# A nanobody against a ParA family protein

The target is a ParA family protein from Flammeovirgaceae.

Target sequence: MKVLSIATRKGGVGKSTMTIYCASMLFHISFKKGLKIALVDFDDQKSIANQREKELKKKSVIESLAEIYPNDYKERLSSLYPIYSFTYPEYLKKRKELEKNFSYVFLDFPGRVEKEQLDVLKTIDKVATPIVADELDIESGMSYMKMCNDLKIETGWFLNKERNTNFTRMIKARAHDSYFLKVNKNIQKIQNSSGELLSIAERPETYRSHRSTIVPFDDKEKNISSLLKFLIN

Starting nanobody, numbered sequentially along the chain: QVQLQESGGGLVQAGGSLRLSCKASGITVDSVFMTWYRQAPGKERELVALIRPNGKTATVDSVKGRFTISRDNVQNTVYLEMNNLKPEDTAVYYCNARDYSRGGAYWGQGTQVTVSS

Modelled complex:
């Protein structure tokens, strides 16, 4: 079993959205292979599980899935990847059961770092850290990635909610100058399909209009594919 | 505002043919998913055929080889060519437009197709 997370110290960087897109994409592309995937949500408000329950009652969601998979959407609906709402102790207690049942488990952390989170982090095989490029987020992201590297977690980073600012252009230019390598030697830049730093633009269709636990994101630019390829390889 | 108007339904004998039309306004048929659905009495609405913005089409197995979806971008219209009709094809047929870029789905009022034996 591989345990994967899109994670950082800071909230508001699009972690849960990217986690849902990656889990949903992996579920659908691997459906014919019978690959078993789970998502564990550590948010105490059960936001993702409640979203799934509401989505299953919406005809528009079911019809959207049918439009994408017209010949097998019913089988996909009956075999959806589970979304668990666990506390940190509950996840740790259930870990051996998850290993028996799932090939990949995605962990979604709340927007705050808690001490109990460290024991869960030690179970993670790969982390992708989203950076929304401003001065404070860069420092917070580097600190988080250093912590993950010290825990022997395979770690990579990408730009998220990118707005093509002067700071963003500077970070893209510096990605080849080993800026992050001078600070954290074993931290990978996550590459897009062209081999450049993965950069996901801030767009309504990415973050507000189309987030679904059931219907896969329309990955026209191959951004989610690139992020997922890093996580599962 | 987006409007979809279906036409071309009616009564036809088994083995016959019909052509349904869906005229769109307020949206361009090559910018969205255009889909035909049908609903028989007492049954759930089901997808029949779709055409994607890139022109690729799909049909469900129950109508494969009998029904063909197409579009005319100049007339802003989507068609469903129905051949070798069977009594089980009897339903109200609905045109749907779904815009995955901006969000939103739009439905026509439907057109009745009745296939007699």
């Amino acid at each position: 079993m591989k345990v994967l997370s899109i994670a950082t110290r800071k909230g508001g960087v699009g972690k849960s959205t990217m986690t849902i897109y990656c889990a949903s994409m992996l579920f659908h592309i691997s459906f014919k292979k019978g690959l078993k995937i789970a998502l564990v949500d550590f948010d105490d408000q059960k936001s993702i599980a409640n979203q799934r329950e509401k989505e299953l009652k919406k005809k528009s969601v079911i019809e959207s899935l049918a439009e994408i998979y017209p010949n097998d959407y019913k089988e996909r609906l009956s075999s959806l990847y589970p979304i668990y709402s666990f506390t940190y102790p509950e996840y740790l207690k259930k870990r051996k059961e998850l290993e028996k049942n799932f090939s990949y488990v995605f962990l979604d952390f709340p927007g705050r770092v808690e001490k109990e989170q460290l024991d869960v982090l030690k179970t993670i095989d790969k982390v992708a850290t989203p950076i929304v490029a401003d001065e404070l987020d860069i420092e917070s992201g580097m600190s988080y990635m250093k912590m993950c590297n010290d825990l022997k977690i395979e770690t990579g980073w990408f730009l998220n909610k990118e707005r093509n600012t002067n700071f963003t252009r500077m970070i893209k230019a510096r990605a080849h100058d080993s800026y992050f390598l001078k600070v954290n030697k074993n931290i990978q830049k996550i590459q897009n399909s062209s081999g450049e730093l993965l950069s996901i633009a801030e767009r309504p269709e990415t973050y507000r209009s189309h987030r679904s636990t059931i219907v896969p994101f329309d990955d026209k630019e191959k951004n989610i594919s690139s992020l997922l390829k890093f996580l599962i390889n | 505002q987006v409007q979809l108007q279906e036409s071309g339904g009616g009564l036809v004998q088994a083995g016959g043919s019909l052509r349904l039309s869906c005229k769109a306004s307020g949206i361009t048929v090559d910018s969205v998913f255009m889909t035909w659905y049908r609903q028989a009495p007492g049954k759930e609405r089901e997808l029949v055929a779709l055409i994607r913005p890139n022109g690729k089409t799909a049909t469900v197995d129950s109508v494969k080889g009998r029904f063909t979806i197409s579009r005319d971008n100049v007339q802003n219209t989507v068609y469903l060519e129905m051949n070798n009709l069977k009594p089980e094809d009897t339903a109200v047929y609905y045109c749907n437009a779904r815009d995955y870029s901006r969000g939103g789905a739009y439905w026509g009022q439907g057109t009745q197709v009745t296939v007699s034996s």

All structures here are computed, and every statement about binding rests on a prediction rather than a measurement.

## CDR3 and its neighbours in CDR1

The first candidate makes three changes in the nanobody's CDR3, R98N, Y100D and S101T, and is expected to be a weaker binder than the start. R98 forms salt bridges with the target's helical residues E63 and E67, Y100 hydrogen-bonds to E67, and S101 only grazes the target. The variant cannot be placed reliably. Removing a positive charge and adding a negative one probably suits this acidic helix poorly.

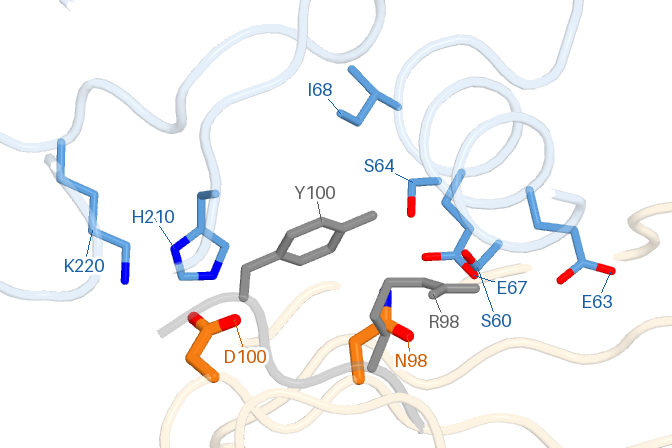
Y100D and R98N overlaid on the earlier pose near target E63, S64 and E67, with old side chains gray, new ones orange and target residues blue. Only one of the repeated predictions is pictured each time, with dashes for its possible hydrogen bonds; a bond that most other predictions lack is treated as absent in the text.

Pairing F33K in CDR1 with Y100L also gives what should be a weaker binder. F33 lightly brushes target E67, while Y100 rests against target S64. Both rings disappear, and no dependable pose emerges. A lysine might seem a natural partner for glutamate, but it does not rescue this combination.

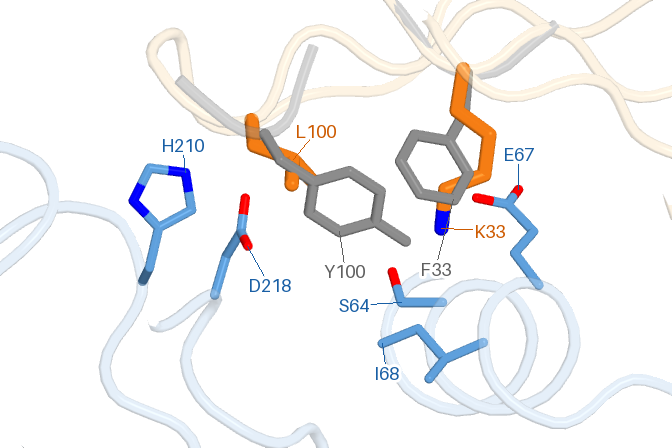
Y100L and F33K overlaid on the earlier pose beside target S64, E67 and I68.

With V29I in CDR1 and S101H in CDR3, the nanobody is expected to be a stronger binder. Position 29 makes no lasting contact with either side chain. Where the short serine hardly reached the target's E205 and K220, H101 packs against both and hydrogen-bonds to E205. The histidine's longer reach and polar ring are the likelier source of the gain. Both changes are kept in the best design so far.

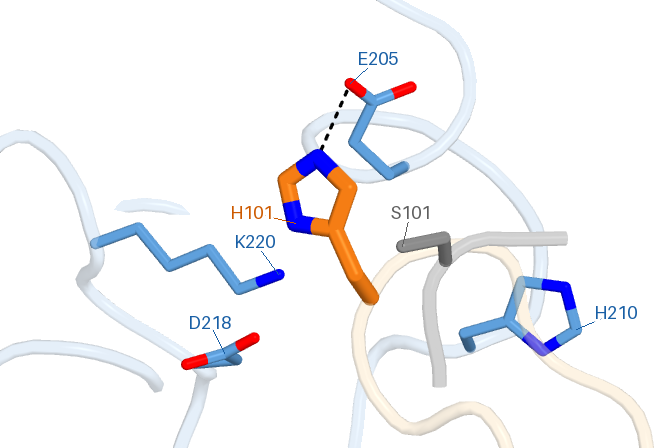
S101H among target E205, H210, D218 and K220.

Next come F33W and T35W in CDR1, with G104H in CDR3, and the prediction is a much weaker binder. In the best design so far, F33 lies against target E67 and I68, T35 skims E67, and G104 has no stable partner. The variant has no trustworthy pose, perhaps because two tryptophans crowd the helix.

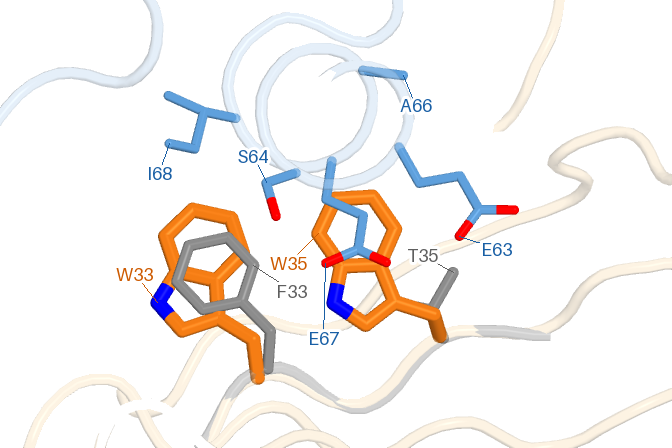
F33W and T35W overlaid on the earlier pose beside target A66, E67 and I68.

## Around the target's E63 and E67

A candidate carrying R98V and Y100W is expected to be a far weaker binder. Valine cannot replace the arginine's salt bridges to target E63 and E67. Tryptophan alters a tyrosine that by now packs against target S64, I68 and V215 and hydrogen-bonds to the helix. The new arrangement is uncertain, but the lost charge is a natural suspect.

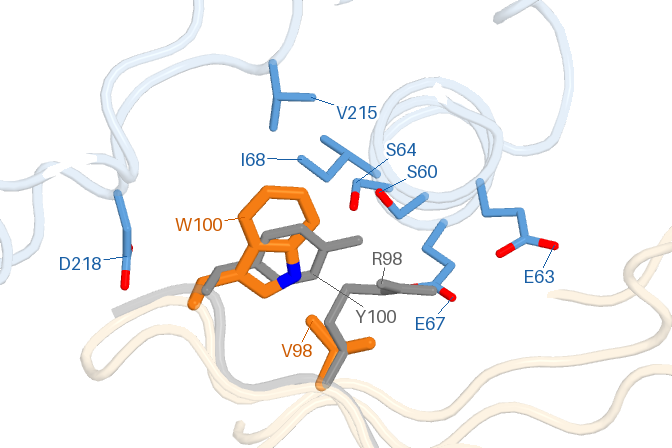
Y100W and R98V overlaid on the earlier pose near target E63, E67 and V215.

L50G in CDR2, together with H101K, likewise yields a much weaker predicted binder. Glycine removes the leucine that lay against target E67 and P70, and a flexible lysine replaces the ring between target E205 and K220. Lysine could pair with the first of these but might be repelled by the second. Without a reliable pose, neither change can be singled out.

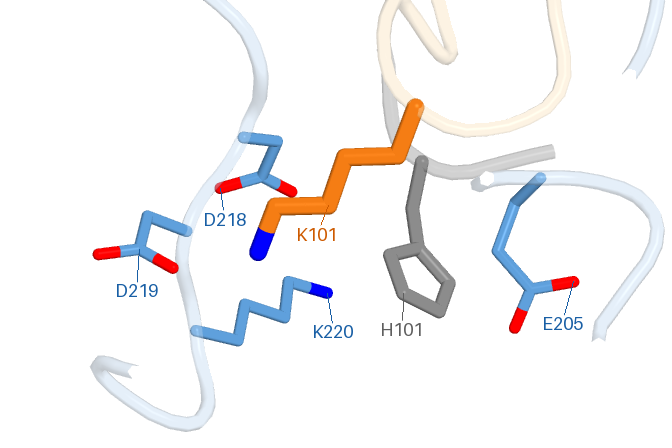
H101K overlaid on the earlier pose among target E205, D218 and K220.

Combining A58K in CDR2 with R98A and Y100F is expected to make a far weaker binder. A58 sits just within reach of target P70, where a long lysine may fit badly. Alanine gives up R98's salt bridges, and phenylalanine keeps Y100's ring but drops its hydroxyl. The complex is too uncertain to show which matters most.

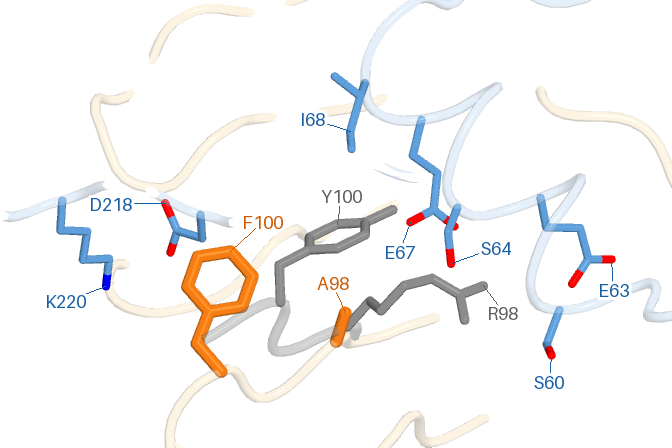
Y100F and R98A overlaid on the earlier pose near target E63, S64, E67 and I68.

The candidate with R98H and H101Y should also be a much weaker binder, and it finds no convincing pose. Histidine is shorter than arginine and mostly neutral, so it is probably a poor partner for target E63 and E67. Tyrosine, meanwhile, puts a larger ring where H101 met target E205.

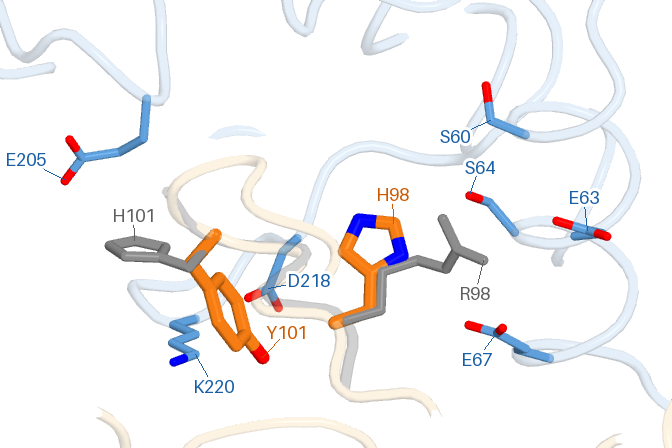
H101Y and R98H overlaid on the earlier pose near target E63, E67, E205 and K220.

## Rings along the helix and the nearby loop

For F33S with the CDR3 change R102K, the expectation is a weaker binder. Serine removes the ring that covered target E67 and I68. R102 hydrogen-bonds to target H210 through its backbone, which lysine could do as well. That points tentatively to the lost ring, although the variant's position is unresolved.

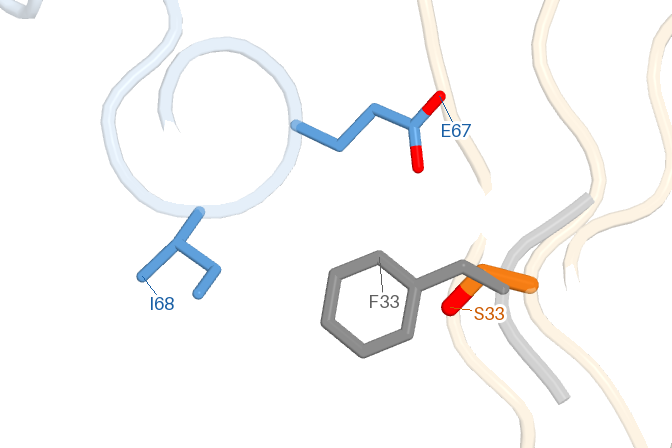
F33S beside target E67 and I68.

Y100F and G104A, both in CDR3, produce a candidate expected to be a much stronger binder. F100 gives up the tyrosine's hydrogen bonds to target S64 and E67, but still packs against S64, I68 and V215 and now reaches D218. A104, like the glycine before it, holds no contact. Elsewhere, the nanobody's A58 settles on target P70, and R98 hydrogen-bonds to target S64.

A plain hydrophobic ring may suit this partly greasy site, and alanine may stiffen the loop, but the two effects are not separated. Y100F's earlier poor showing now seems more likely due to A58K or R98A. Both changes join the best design so far.

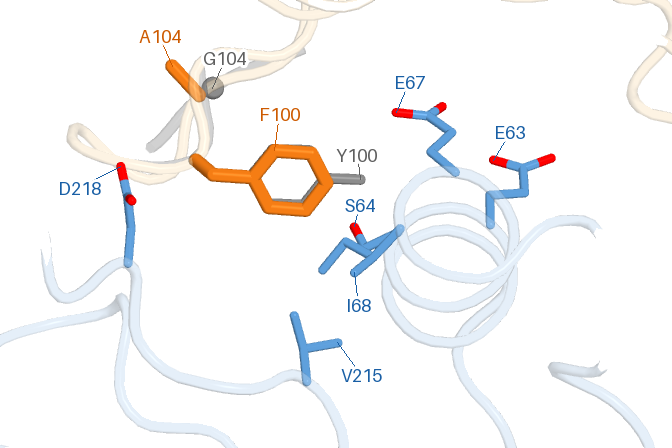
Y100F and G104A with target S64, E67, I68, V215 and D218.

Adding F33L and the CDR3 change G103N is expected to give a far weaker binder. Leucine stays hydrophobic but lacks the flat face F33 presents to target E67. G103 lies just next to target H210, and asparagine could crowd that spot or disturb the loop. No dependable pose is available to test either idea.

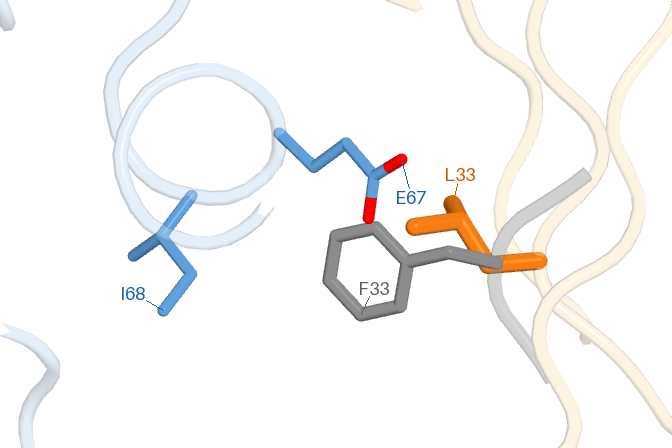
F33L beside target E67 and I68.

A much weaker binder is also predicted for R98T with F100N. Small polar residues replace both the charge that meets target E63 and E67 and the ring against target I68 and V215. The variant cannot be placed with confidence, plausibly because two central anchors go at once.

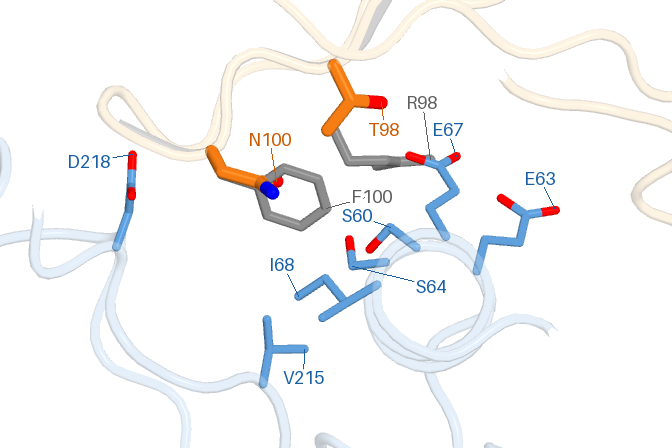
F100N and R98T overlaid on the earlier pose near target E63, E67, I68 and V215.

## CDR1, CDR2 and the target's loops

F33G in CDR1, with L50Y and R52P in CDR2, makes for a far weaker expected binder. Glycine strips the ring from target E67, tyrosine adds bulk where L50 meets target E67 and P70, and proline cannot supply R52's hydrogen bond to the backbone of target I68. Any of these could explain why no clear pose forms.

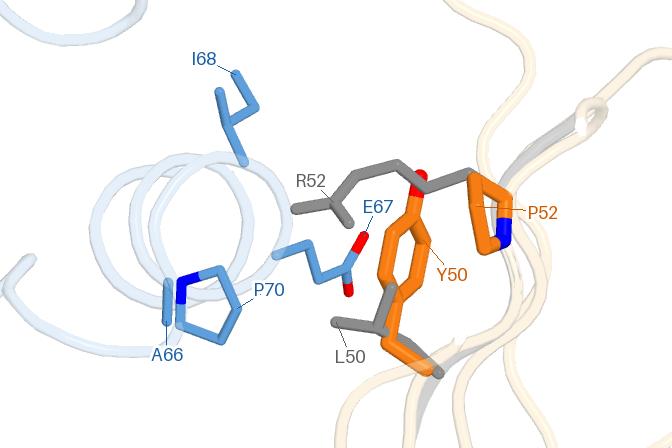
L50Y and R52P overlaid on the earlier pose near target E67, I68 and P70.

When F33S is paired with H101Y, the result is again expected to be a much weaker binder. This time the contacts can be read. Y101 trades the histidine's hydrogen bond to target E205 for one to R203 and spreads onto F217 and D218, while the nanobody's R102 gains a salt bridge to E205. However, S33 no longer holds target E67, and A58 slips off target P70. The new loop contacts apparently do not make up for what is lost.

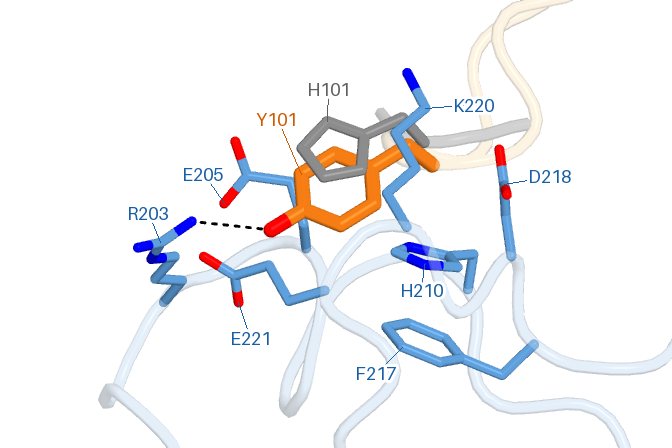
H101Y among target R203, E205, F217, D218 and K220.

A candidate with F33H, L50G and the CDR3 change N96K is expected to be a stronger binder. H33 keeps a ring on target E67 and also touches I68. K96 forms a salt bridge with E67, which the asparagine only brushed, while G50 gives up the leucine's contacts.

The whole nanobody shifts. Its D30 gains a salt bridge to target K220, and its framework L47 moves from target A66 to P70, while framework Y37 and R45 let go of target E63. L50G earlier accompanied a loss, so its effect may depend on its partners, and here it may leave room for the shift. All three changes enter the best design so far.

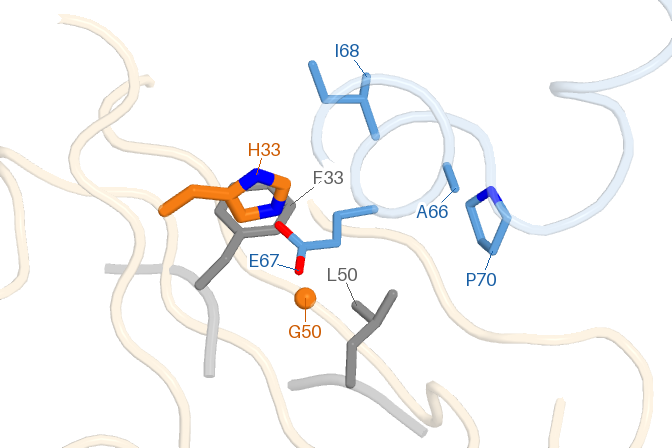
F33H and L50G beside target A66, E67, I68 and P70.

With D30S in CDR1 and F100W, the nanobody is expected to be about as strong a binder as the best design so far. S30 keeps a backbone hydrogen bond to target K220 but loses the salt bridge. W100 retains the phenylalanine's packing on target V61, S64, H210 and V215, loses S212, and hydrogen-bonds to the H210 backbone. The nanobody's H101 also leaves target F217. Gains and losses may cancel, and neither change is kept.

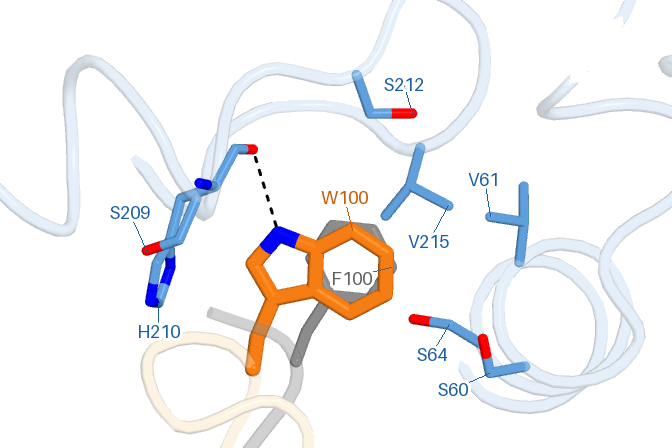
F100W among target V61, S64, H210, S212 and V215.

## The whole interface

The best design overall carries V29I, F33H, L50G, N96K, Y100F, S101H and G104A. It is expected to be a much stronger binder than the start, and its interface is predicted with confidence.

Final sequence: QVQLQESGGGLVQAGGSLRLSCKASGITIDSVHMTWYRQAPGKERELVAGIRPNGKTATVDSVKGRFTISRDNVQNTVYLEMNNLKPEDTAVYYCKARDFHRGAAYWGQGTQVTVSS

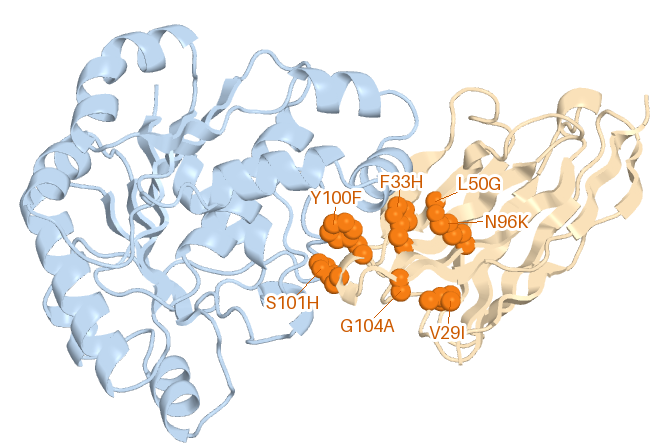
The final complex, with the target pale blue, the nanobody pale orange and the changed side chains as orange spheres.

The predictions favor long, positive side chains facing the target's acidic helix. The nanobody's R98 pairs with E63 and E67, and K96 with E67, which framework Y37 also hydrogen-bonds. Every candidate that replaces R98 fares worse, though each carries other changes too.

They also favor rings on the nanobody. Position 100 suits phenylalanine, against the target's V61, S64, H210 and V215, and may tolerate tryptophan. Position 33 suits a modest ring, phenylalanine or histidine, over the target's E67 and I68. Histidine is the preferred residue at 101, where it ends up against target F217.

At the edges, the nanobody's D30, R52 and N54 offer charged and polar partners to the target's K220 and D218. Its L47, A58 and V60 cover target P70, while T59 and D61 hydrogen-bond to target N71.

Judging by these mostly combined changes, the things to avoid in the nanobody are losing the charge at 98, removing the ring at 33 or 100, and crowding the target's helix with bulky residues at 33 and 35.